# Fitting an antibody to ribonuclease P protein

A surface crowded with arginine and lysine poses a chemical problem: a binder must replace the water around those charges while also fitting the prolines, tyrosines and aliphatic side chains between them. Here that surface belongs to the ribonuclease P protein component from Bacteria candidate phyla, and the binder is an antibody Fv.

Target sequence: MLQKRYRLPPRLFNYIYDKGKKFRNEYGMLIATSYSSDITPKFGFVVSKKIGDAPDRHRMTRLLRVIVHESIEEFDLKDNGYIYEYIAFRFCDDYHELKKSFQKLLKKSIEYEKSNTLDN

Starting design: VH: QVQLQQPGAELVKPGASVKMSCKASGYISTVNFGTWVKQRPGQGLEWIGDIITSVGYTNYNEKFKSKATLTVDTSSSTAYMQLRSLTSEDSAVYYCARHPLNPTDDDSNLEYWGQGTSVTVSS VL: DIVLTQSPVSLAVSLGQRATISCRASESSDDDDDDWLYWYQQKPGQAPKLLIYRVSNLQSGIPARFSGSGSRTDFTLTIHPVEADDVATYYCQQEKGSTLTFGGGTKLEIK

Here is the predicted structure of the unmutated complex.
């Protein structure tokens, strides 16, 4: 269950895709950019028709929302000022596999974020 | 109380350009969307585009990409729209709106509208 | 491209009765529990006024006789009971991706 304050408004998807740093593996791509230190992080998901039929896509999106909800607590992301877009490359309805894959990308984005805050 | 100020009317010649303003008189969260909407007389609302005011990133309706340019001056809290190569089809009322993105747990929605600028294109 | 089809184009409703306005989207808002659909009221010579945001949330200052419902591609604005002040044109609007689309409008009159 991902609370509404962490859900990415549709109008930000193109901005993140164009300006964000992309981190990818065989399951998908996480795109991240800093936005404002005064907002909660926002997460949006792109699970296109190429991934599967509508029931499967909705199921995968719900899993991703659960994983993000847990990741916000596990990685202490409540006030990081970042917005995120995740683009799925393939279907996955295995919670543990999807979480492992997603969190590998999230960890890379957090490492990148820390290195760039030292420069600014 | 936030109010959006737009010039009331613009009379312009075919082929010319017009640049209209939308100035916020009051505090708006730095994270907000500036939205522009066209309405011809007796017709419905048509989305032109929006701009992420903090960074100047724009999204356009494909129909308006060659017609409109959206910009923002954050120091004066003013959003701008320029329409180019004006024709009679561009005669309309143009509204601006601001949609603050509230990052808190509050479910409230903040939205402010200007009163519109009436553009008349005549020879 | 997203198309929002409103029906009816116009309707006349007696005071105190129920007005029902439909909005059908050509595409749903994928990957979201909440559809990003909004309802606006516009009176002649005035800017649009937000009534309902994200399908069913009543905007601050809007009377409870306005309500929104629906999901995916089919949405409804309900006004009950209809009052004289409700004479206006009503628009639905959807956000999907980085684009916004308005419906064609529905004119409400008192008969």
């Amino acid at each position: 269950m991902l609370q509404k304050r962490y859900r990415l408004p549709p109008r930000l998807f193109n901005y993140i895709y164009d300006k964000g740093k992309k981190f990818r593996n065989e399951y998908g791509m996480l795109i991240a950019t800093s936005y404002s230190s005064d907002i909660t992080p926002k997460f949006g998901f792109v699970v296109s028709k190429k991934i599967g039929d509508a029931p499967d896509r909705h199921r995968m999106t719900r899993l991703l929302r659960v994983i993000v909800h847990e990741s916000i607590e596990e990685f202490d992301l409540k006030d990081n000022g970042y917005i995120y877009e995740y683009i799925a490359f393939r279907f996955c309805d295995d919670y543990h596999e999807l979480k492992k894959s997603f969190q590998k990308l999230l960890k890379k984005s957090i490492e990148y974020e820390k290195s760039n805050t030292l420069d600014n | 109380q936030v109010q959006l100020q737009q010039p009331g009317a613009e009379l312009v010649k075919p082929g010319a350009s017009v640049k209209m303003s939308c100035k916020a008189s009051g505090y708006i969260s730095t994270v907000n969307f500036g939205t522009w909407v066209k309405q011809r007389p007796g017709q419905g609302l048509e989305w032109i585009g929006d701009i992420i005011t903090s960074v100047g990133y724009t999204n356009y309706n494909e129909k308006f990409k060659s017609k409109a340019t959206l910009t923002v001056d954050t120091s004066s809290s003013t959003a701008y729209m320029q329409l180019r190569s004006l024709t009679s089809e561009d005669s309309a009322v143009y509204y601006c709106a601001r949609h603050p993105l509230n990052p808190t747990d509050d479910d409230s929605n903040l939205e402010y509208w200007g009163q519109g600028t009436s553009v008349t294109v005549s020879s | 491209d997203i198309v929002l089809t409103q029906s009816p184009v116009s309707l006349a409703v007696s005071l105190g009765q129920r007005a029902t306005i439909s909005c059908r989207a050509s595409e749903s808002s994928d990957d979201d529990d909440d559809d990003w659909l909004y309802w606006y009221q516009q009176k002649p010579g005035q800017a649009p006024k937000l009534l309902i945001y994200r399908v069913s949330n009543l905007q601050s200052g809007i009377p409870a006789r306005f309500s929104g419902s629906g999901s995916r591609t089919d949405f409804t604005l309900t006004i009950h009971p209809v009052e004289a002040d409700d004479v206006a044109t009503y628009y639905c609007q959807q956000e999907k991706g980085s684009t916004l689309t308005f419906g064609g409008g529905t004119k409400l009159e008192i008969k």

All structures and binding changes are computed predictions, not laboratory measurements. Binder residues are marked HC (heavy chain) or LC (light chain) and numbered sequentially along each chain; unmarked residues are the target's. Each candidate is made from, and compared with, the best design so far, called the working design.

## The CDR3 loops and their neighbours

In what direction, if any, would HC P103K/LC L100I move predicted binding?

Result: Upward, and both mutations enter the working design. HC Pro103 rests against Ile39; HC Lys103 also contacts Asp38, hydrogen-bonds to the Ser37 backbone and forms a salt bridge with Asp79. LC Ile100 only grazes Arg11, against which the leucine packs. Matching an acidic patch plausibly helps, though neither mutation is tested alone.

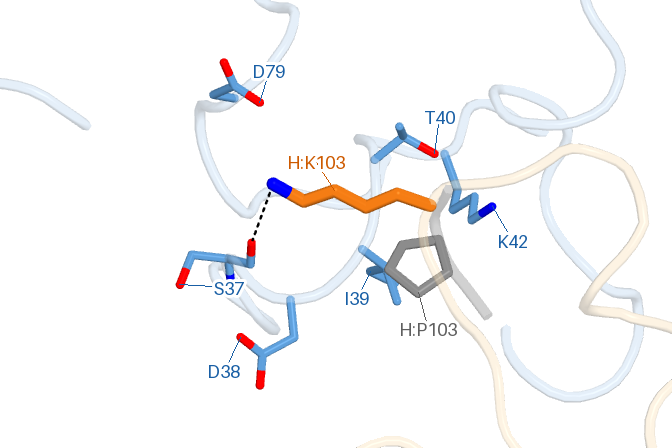
HC P103K beside Ser37, Asp38, Ile39 and Asp79, with the old side chain gray, the new one orange and target residues blue. Throughout, dashed lines are the polar contacts of just the one model drawn; only those that persist from model to model count as bonds in the text.

Is the LC G97Y/S98V candidate predicted to be the better binder?

Result: No, predicted worse. LC Ser98 hydrogen-bonds to the backbone of Pro10 and Asn14, whereas LC Val98 merely lies against Arg11 and Asn14. LC position 97 makes little contact either way, so the lost hydrogen bonds are a likely cost.

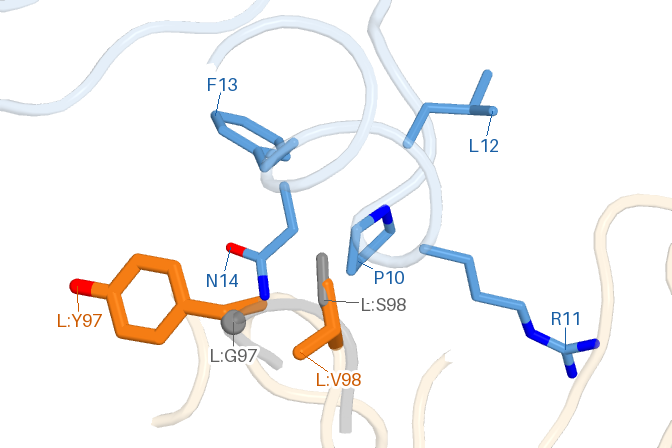
LC G97Y/S98V near Pro10, Arg11 and Asn14.

Is modelled binding impaired by HC K103P/LC S98Y/LC I100L?

Result: Yes, severely. No reliable bound arrangement emerges. This candidate undoes both accepted mutations, giving up the lysine that reaches Asp79, and replaces LC Ser98 with a ring that may be too bulky.

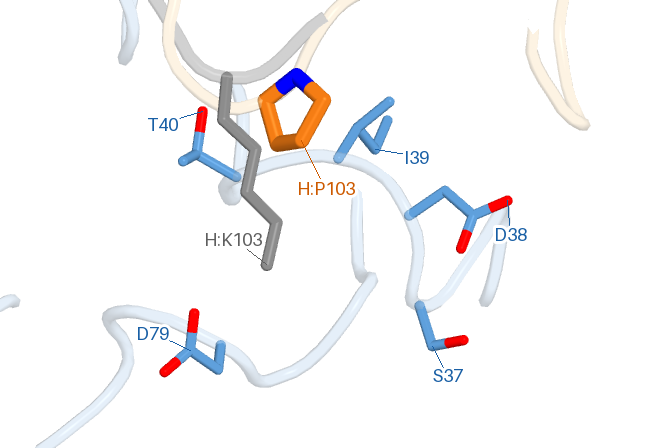
HC K103P beside Asp38, Ile39 and Asp79.

Which way, if any, would HC V31A/S54D/D105E shift computed binding?

Result: Sharply downward. HC Ala31 keeps the valine's contact with Tyr35 but loses Ile39. HC Asp54 lacks the serine's faint touch on Tyr35, and HC Glu105 lacks the aspartate's packing against Arg5. Their separate costs are unknown.

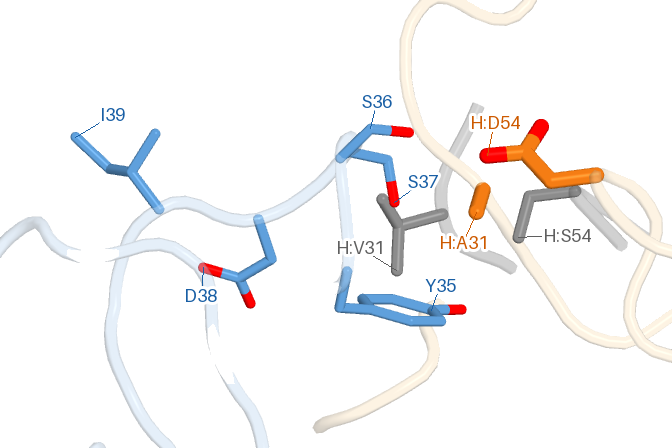
HC V31A/S54D near Tyr35 and Ile39.

Is LC D34R predicted to make a better binder?

Result: No, a far worse one. LC Asp34 lies against Arg7 and pairs with Arg65; with arginine there, the antibody cannot be placed with confidence. Reversing the charge probably turns attraction into repulsion.

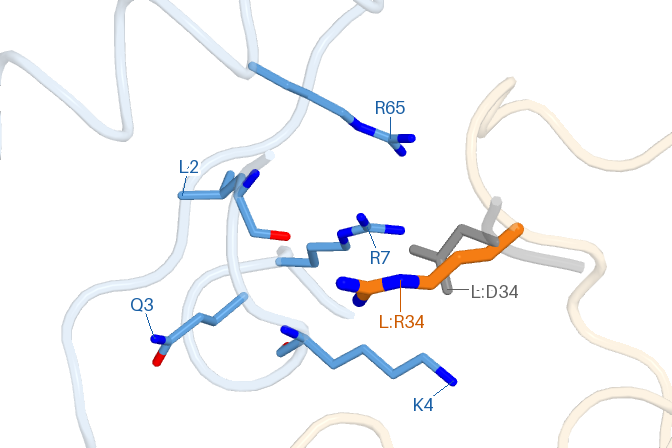
LC D34R overlaid on the working design's pose, near Lys4, Arg7 and Arg65.

Is binding expected to suffer from HC N102Q/D105P?

Result: Yes, greatly. Beforehand, HC Asn102 skims Ile39 and Lys42 while HC Asp105 packs against Arg5. The new complex is too uncertain to interpret, but proline removes a negative charge and may distort CDR-H3.

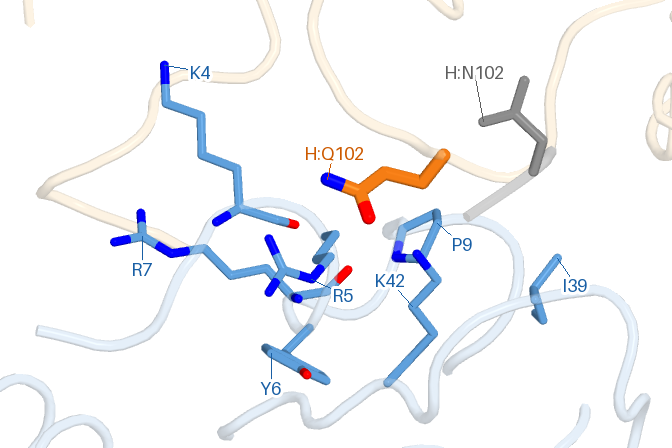
HC N102Q overlaid on the working design's pose, near Ile39 and Lys42.

In what direction, if any, would HC Y57K/HC N102F/LC I100D move predicted binding?

Result: Steeply downward. HC Tyr57 normally spans Asn14, Tyr15, Asp18 and Lys19, hydrogen-bonding to Asp18 and the Asn14 backbone. The other two replaced residues touch the target only lightly. Losing the tyrosine is a plausible cause, but there is no dependable structure to check.

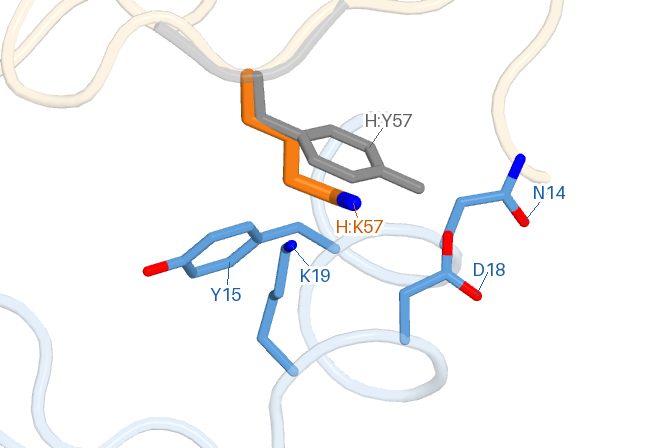
HC Y57K overlaid on the working design's pose, beside Asn14, Tyr15, Asp18 and Lys19.

## CDR-H2 and the light-chain flank

Is the HC S54N candidate predicted to be the better binder?

Result: Yes, predicted better, and it becomes the working design. HC Ser54 hardly reaches Tyr35, while HC Asn54 both packs against it and hydrogen-bonds to it. The longer, neutral amide appears to close the gap.

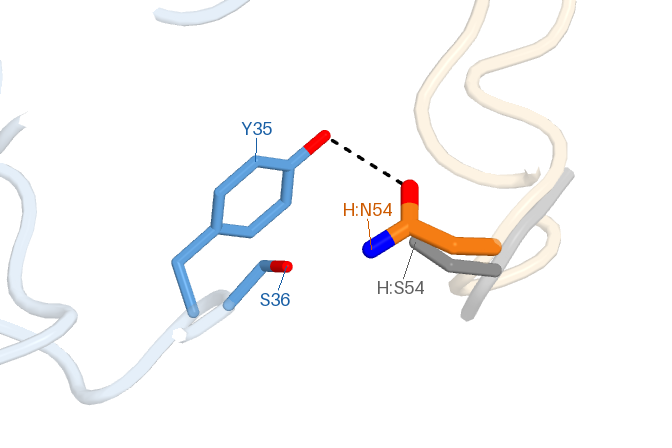
HC S54N beside Tyr35 and Ser36.

Is modelled binding impaired by LC D32N/R54Y?

Result: No, it is preserved, and the working design stays as it is. LC Asn32 gives up the aspartate's salt bridge to Arg65. LC Tyr54 settles against Lys4, which the arginine only brushes. The effects may cancel, or both may be small.

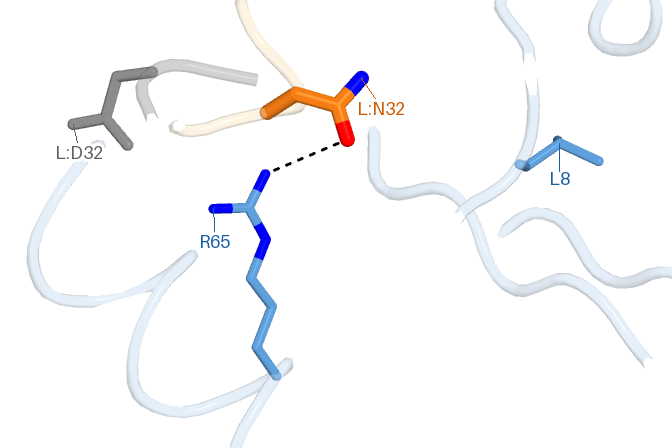
LC D32N near Leu8 and Arg65, with the old binder overlaid on the new pose.

Which way, if any, would LC D30Y/N57T shift computed binding?

Result: Far downward. LC Tyr30 reaches His58, where the aspartate has no steady partner, and LC Thr57 loses the asparagine's faint contact with Lys4. These local changes explain little, although HC Asn59 and HC His99 also lose contacts with Arg11.

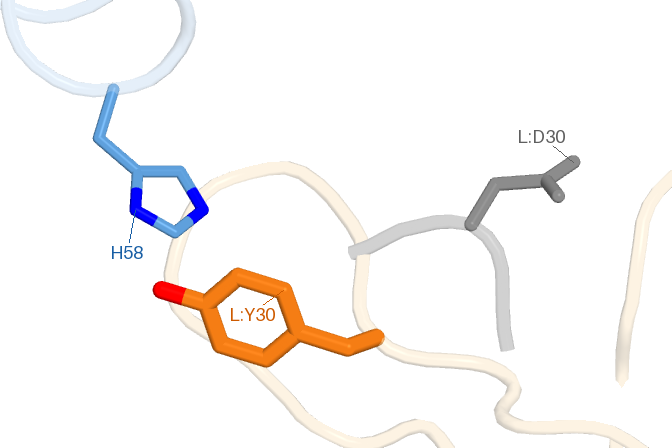
LC D30Y near His58, with the old binder overlaid on the new pose.

Is HC D106Q/LC W36I predicted to make a better binder?

Result: No, a much worse one. HC Asp106 hydrogen-bonds to the backbone of Lys4 and Arg5, and LC Trp36 covers Pro9 and Pro10, a favourable pairing of aromatic and proline rings. Either loss could explain why no convincing complex is found.

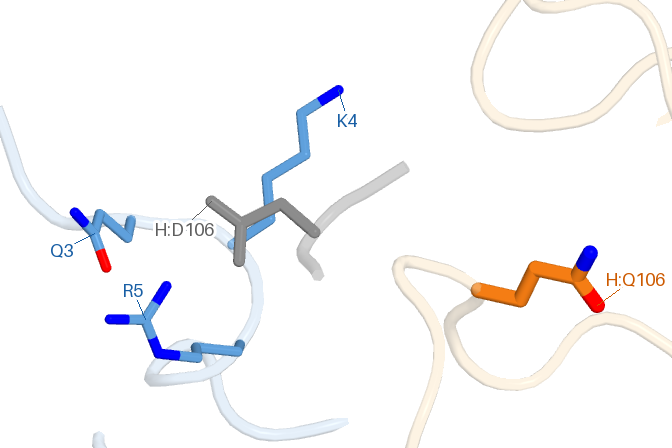
HC D106Q overlaid on the working design's pose, near Lys4 and Arg5.

## Charged patches and the target's tyrosines

Is binding expected to suffer from HC N59Q/HC K103M/LC D33E?

Result: Yes, badly. HC Gln59 retains the bond to the Arg11 backbone, and LC Glu33 gains salt bridges to Arg7, Arg62 and Arg65. HC Met103 still contacts Asp38 and Ile39 but lacks the lysine's bonds to Ser37 and Asp79. That loss may outweigh the added salt bridges.

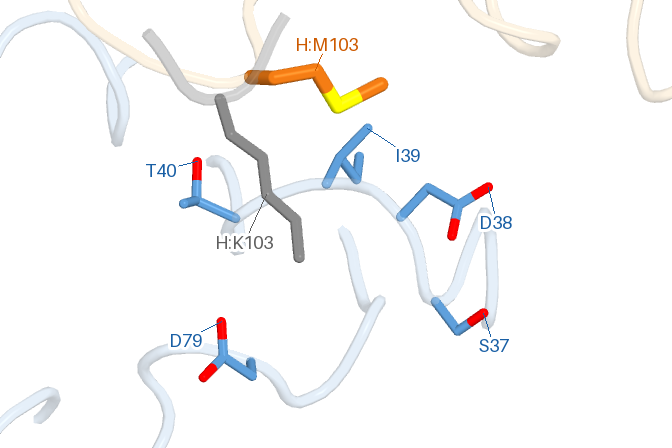
HC K103M beside Ser37, Asp38, Ile39 and Asp79.

In what direction, if any, would HC Y57P/LC D34Q move predicted binding?

Result: Strongly downward. The mutations remove the broad ring of HC Tyr57 and the charge of LC Asp34, now paired with Arg7, and the bound geometry becomes uncertain. Earlier losses involving these positions suggest that both could contribute.

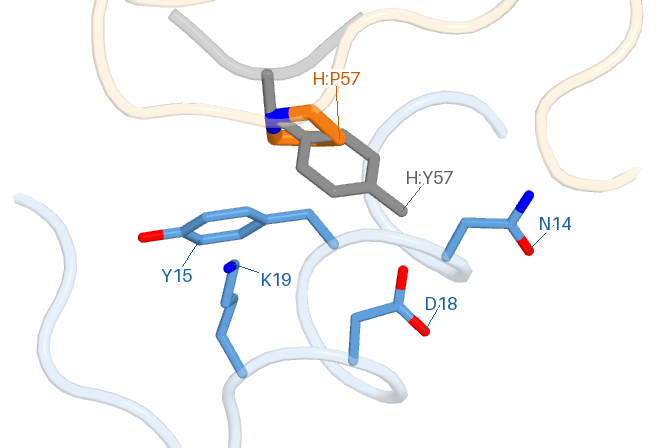
HC Y57P overlaid on the working design's pose, beside Asn14, Tyr15, Asp18 and Lys19.

Is the HC V31A/LC D32P candidate predicted to be the better binder?

Result: No, predicted comparable, so it is not adopted. HC Ala31 loses Ile39, while LC Pro32 trades the Arg65 salt bridge for packing against His58, Thr61 and Arg62. Alanine's tolerance here suggests that the earlier HC V31A/S54D/D105E loss owes more to the other two mutations.

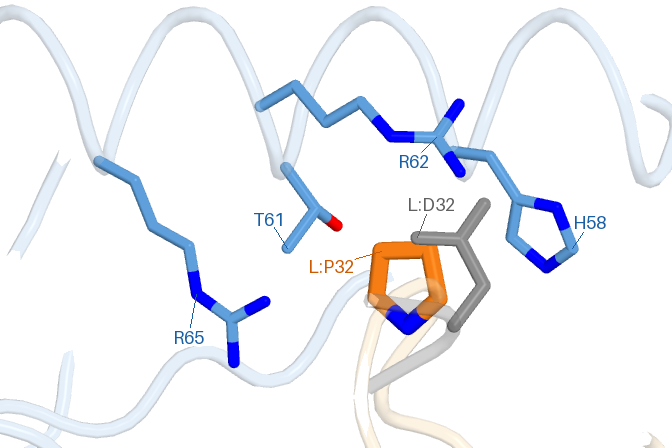
LC D32P beside His58, Thr61, Arg62 and Arg65.

Is modelled binding impaired by HC N54T/V55I?

Result: Yes, heavily. HC Thr54 loses the asparagine's hydrogen bond and packing with Tyr35. HC Ile55 touches only Tyr15, where valine touches both tyrosines. Letting go of Tyr35 is the likely cost.

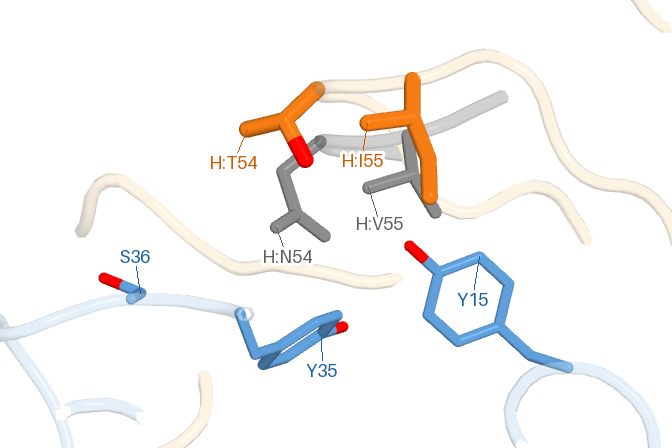
HC N54T/V55I near Tyr15, Tyr35 and Ser36.

Which way, if any, would HC I52L/HC H99T/LC D32P shift computed binding?

Result: Upward, and all three join the working design. HC Thr99 hydrogen-bonds to Arg11, where histidine only packs. HC Leu52 keeps Leu12 and Tyr15 but leaves Tyr35. LC Pro32 again swaps the salt bridge for packing, adding a hydrogen bond from its backbone to Arg62. Since proline brings no net gain alongside HC V31A, the HC mutations here may matter, but neither is isolated.

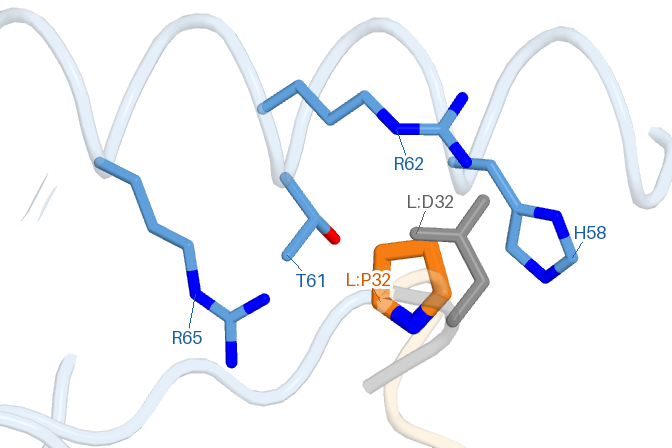
LC D32P near His58, Thr61, Arg62 and Arg65.

Is HC V31A/LC D30Y predicted to make a better binder?

Result: No, a comparable one, and the working design stands. HC Ala31 loosens the contacts with Tyr35 and Ile39, while LC Tyr30 gains only glancing ones, including Phe45 and Thr61. This casts suspicion on LC N57T in the earlier LC D30Y/N57T loss, although the backgrounds differ.

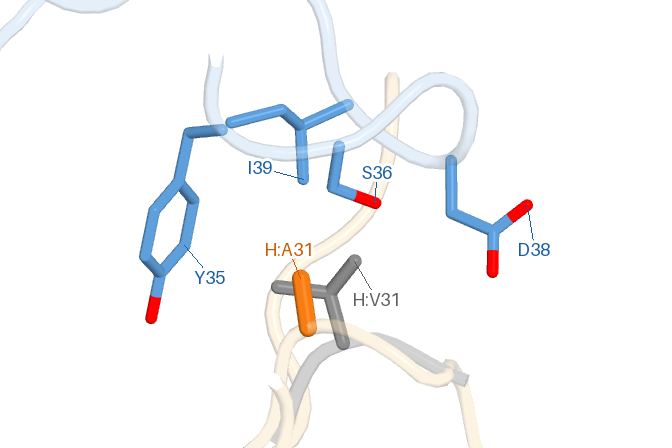
HC V31A near Tyr35, Ser36 and Ile39.

## The whole interface

The best design carries HC I52L/S54N/H99T/P103K and LC D32P/L100I, and is predicted to bind far better than the start.

Final design: VH: QVQLQQPGAELVKPGASVKMSCKASGYISTVNFGTWVKQRPGQGLEWIGDILTNVGYTNYNEKFKSKATLTVDTSSSTAYMQLRSLTSEDSAVYYCARTPLNKTDDDSNLEYWGQGTSVTVSS VL: DIVLTQSPVSLAVSLGQRATISCRASESSDDPDDDWLYWYQQKPGQAPKLLIYRVSNLQSGIPARFSGSGSRTDFTLTIHPVEADDVATYYCQQEKGSTITFGGGTKLEIK

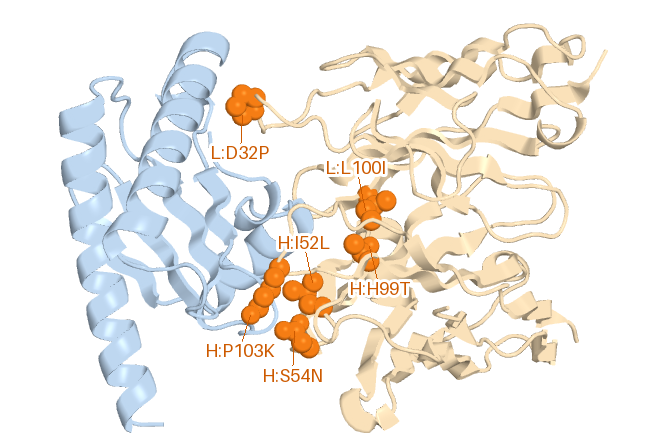
The final complex, with the target pale blue, the binder pale orange and side chains that differ from the start as orange spheres.

The predictions favour surrounding Arg11 with acids (HC Asp50, LC Glu95) and small hydroxyl side chains (HC Thr35, HC Thr99). Nearby, they favour aromatic rings, with HC Phe33 on Arg11 and Leu12, HC Tyr57 across the Tyr15 region and LC Trp36 over Pro9 and Pro10. Aliphatic HC Leu52 and HC Val55 suit Tyr15, the amide of HC Asn54 suits Tyr35, and small, polar LC Ser98 suits the Pro10 backbone.

Charge is best matched locally, with lysine at HC 103 facing Asp79 and aspartates in CDR-H3 and CDR-L1 facing the basic patches, although LC 32 accepts proline. The clearest thing to avoid is arginine at LC 34. Combined mutations also argue against replacing HC Tyr57 or LC Trp36, enlarging LC Ser98, or altering HC Asn54, HC Lys103, HC Asp105 or HC Asp106.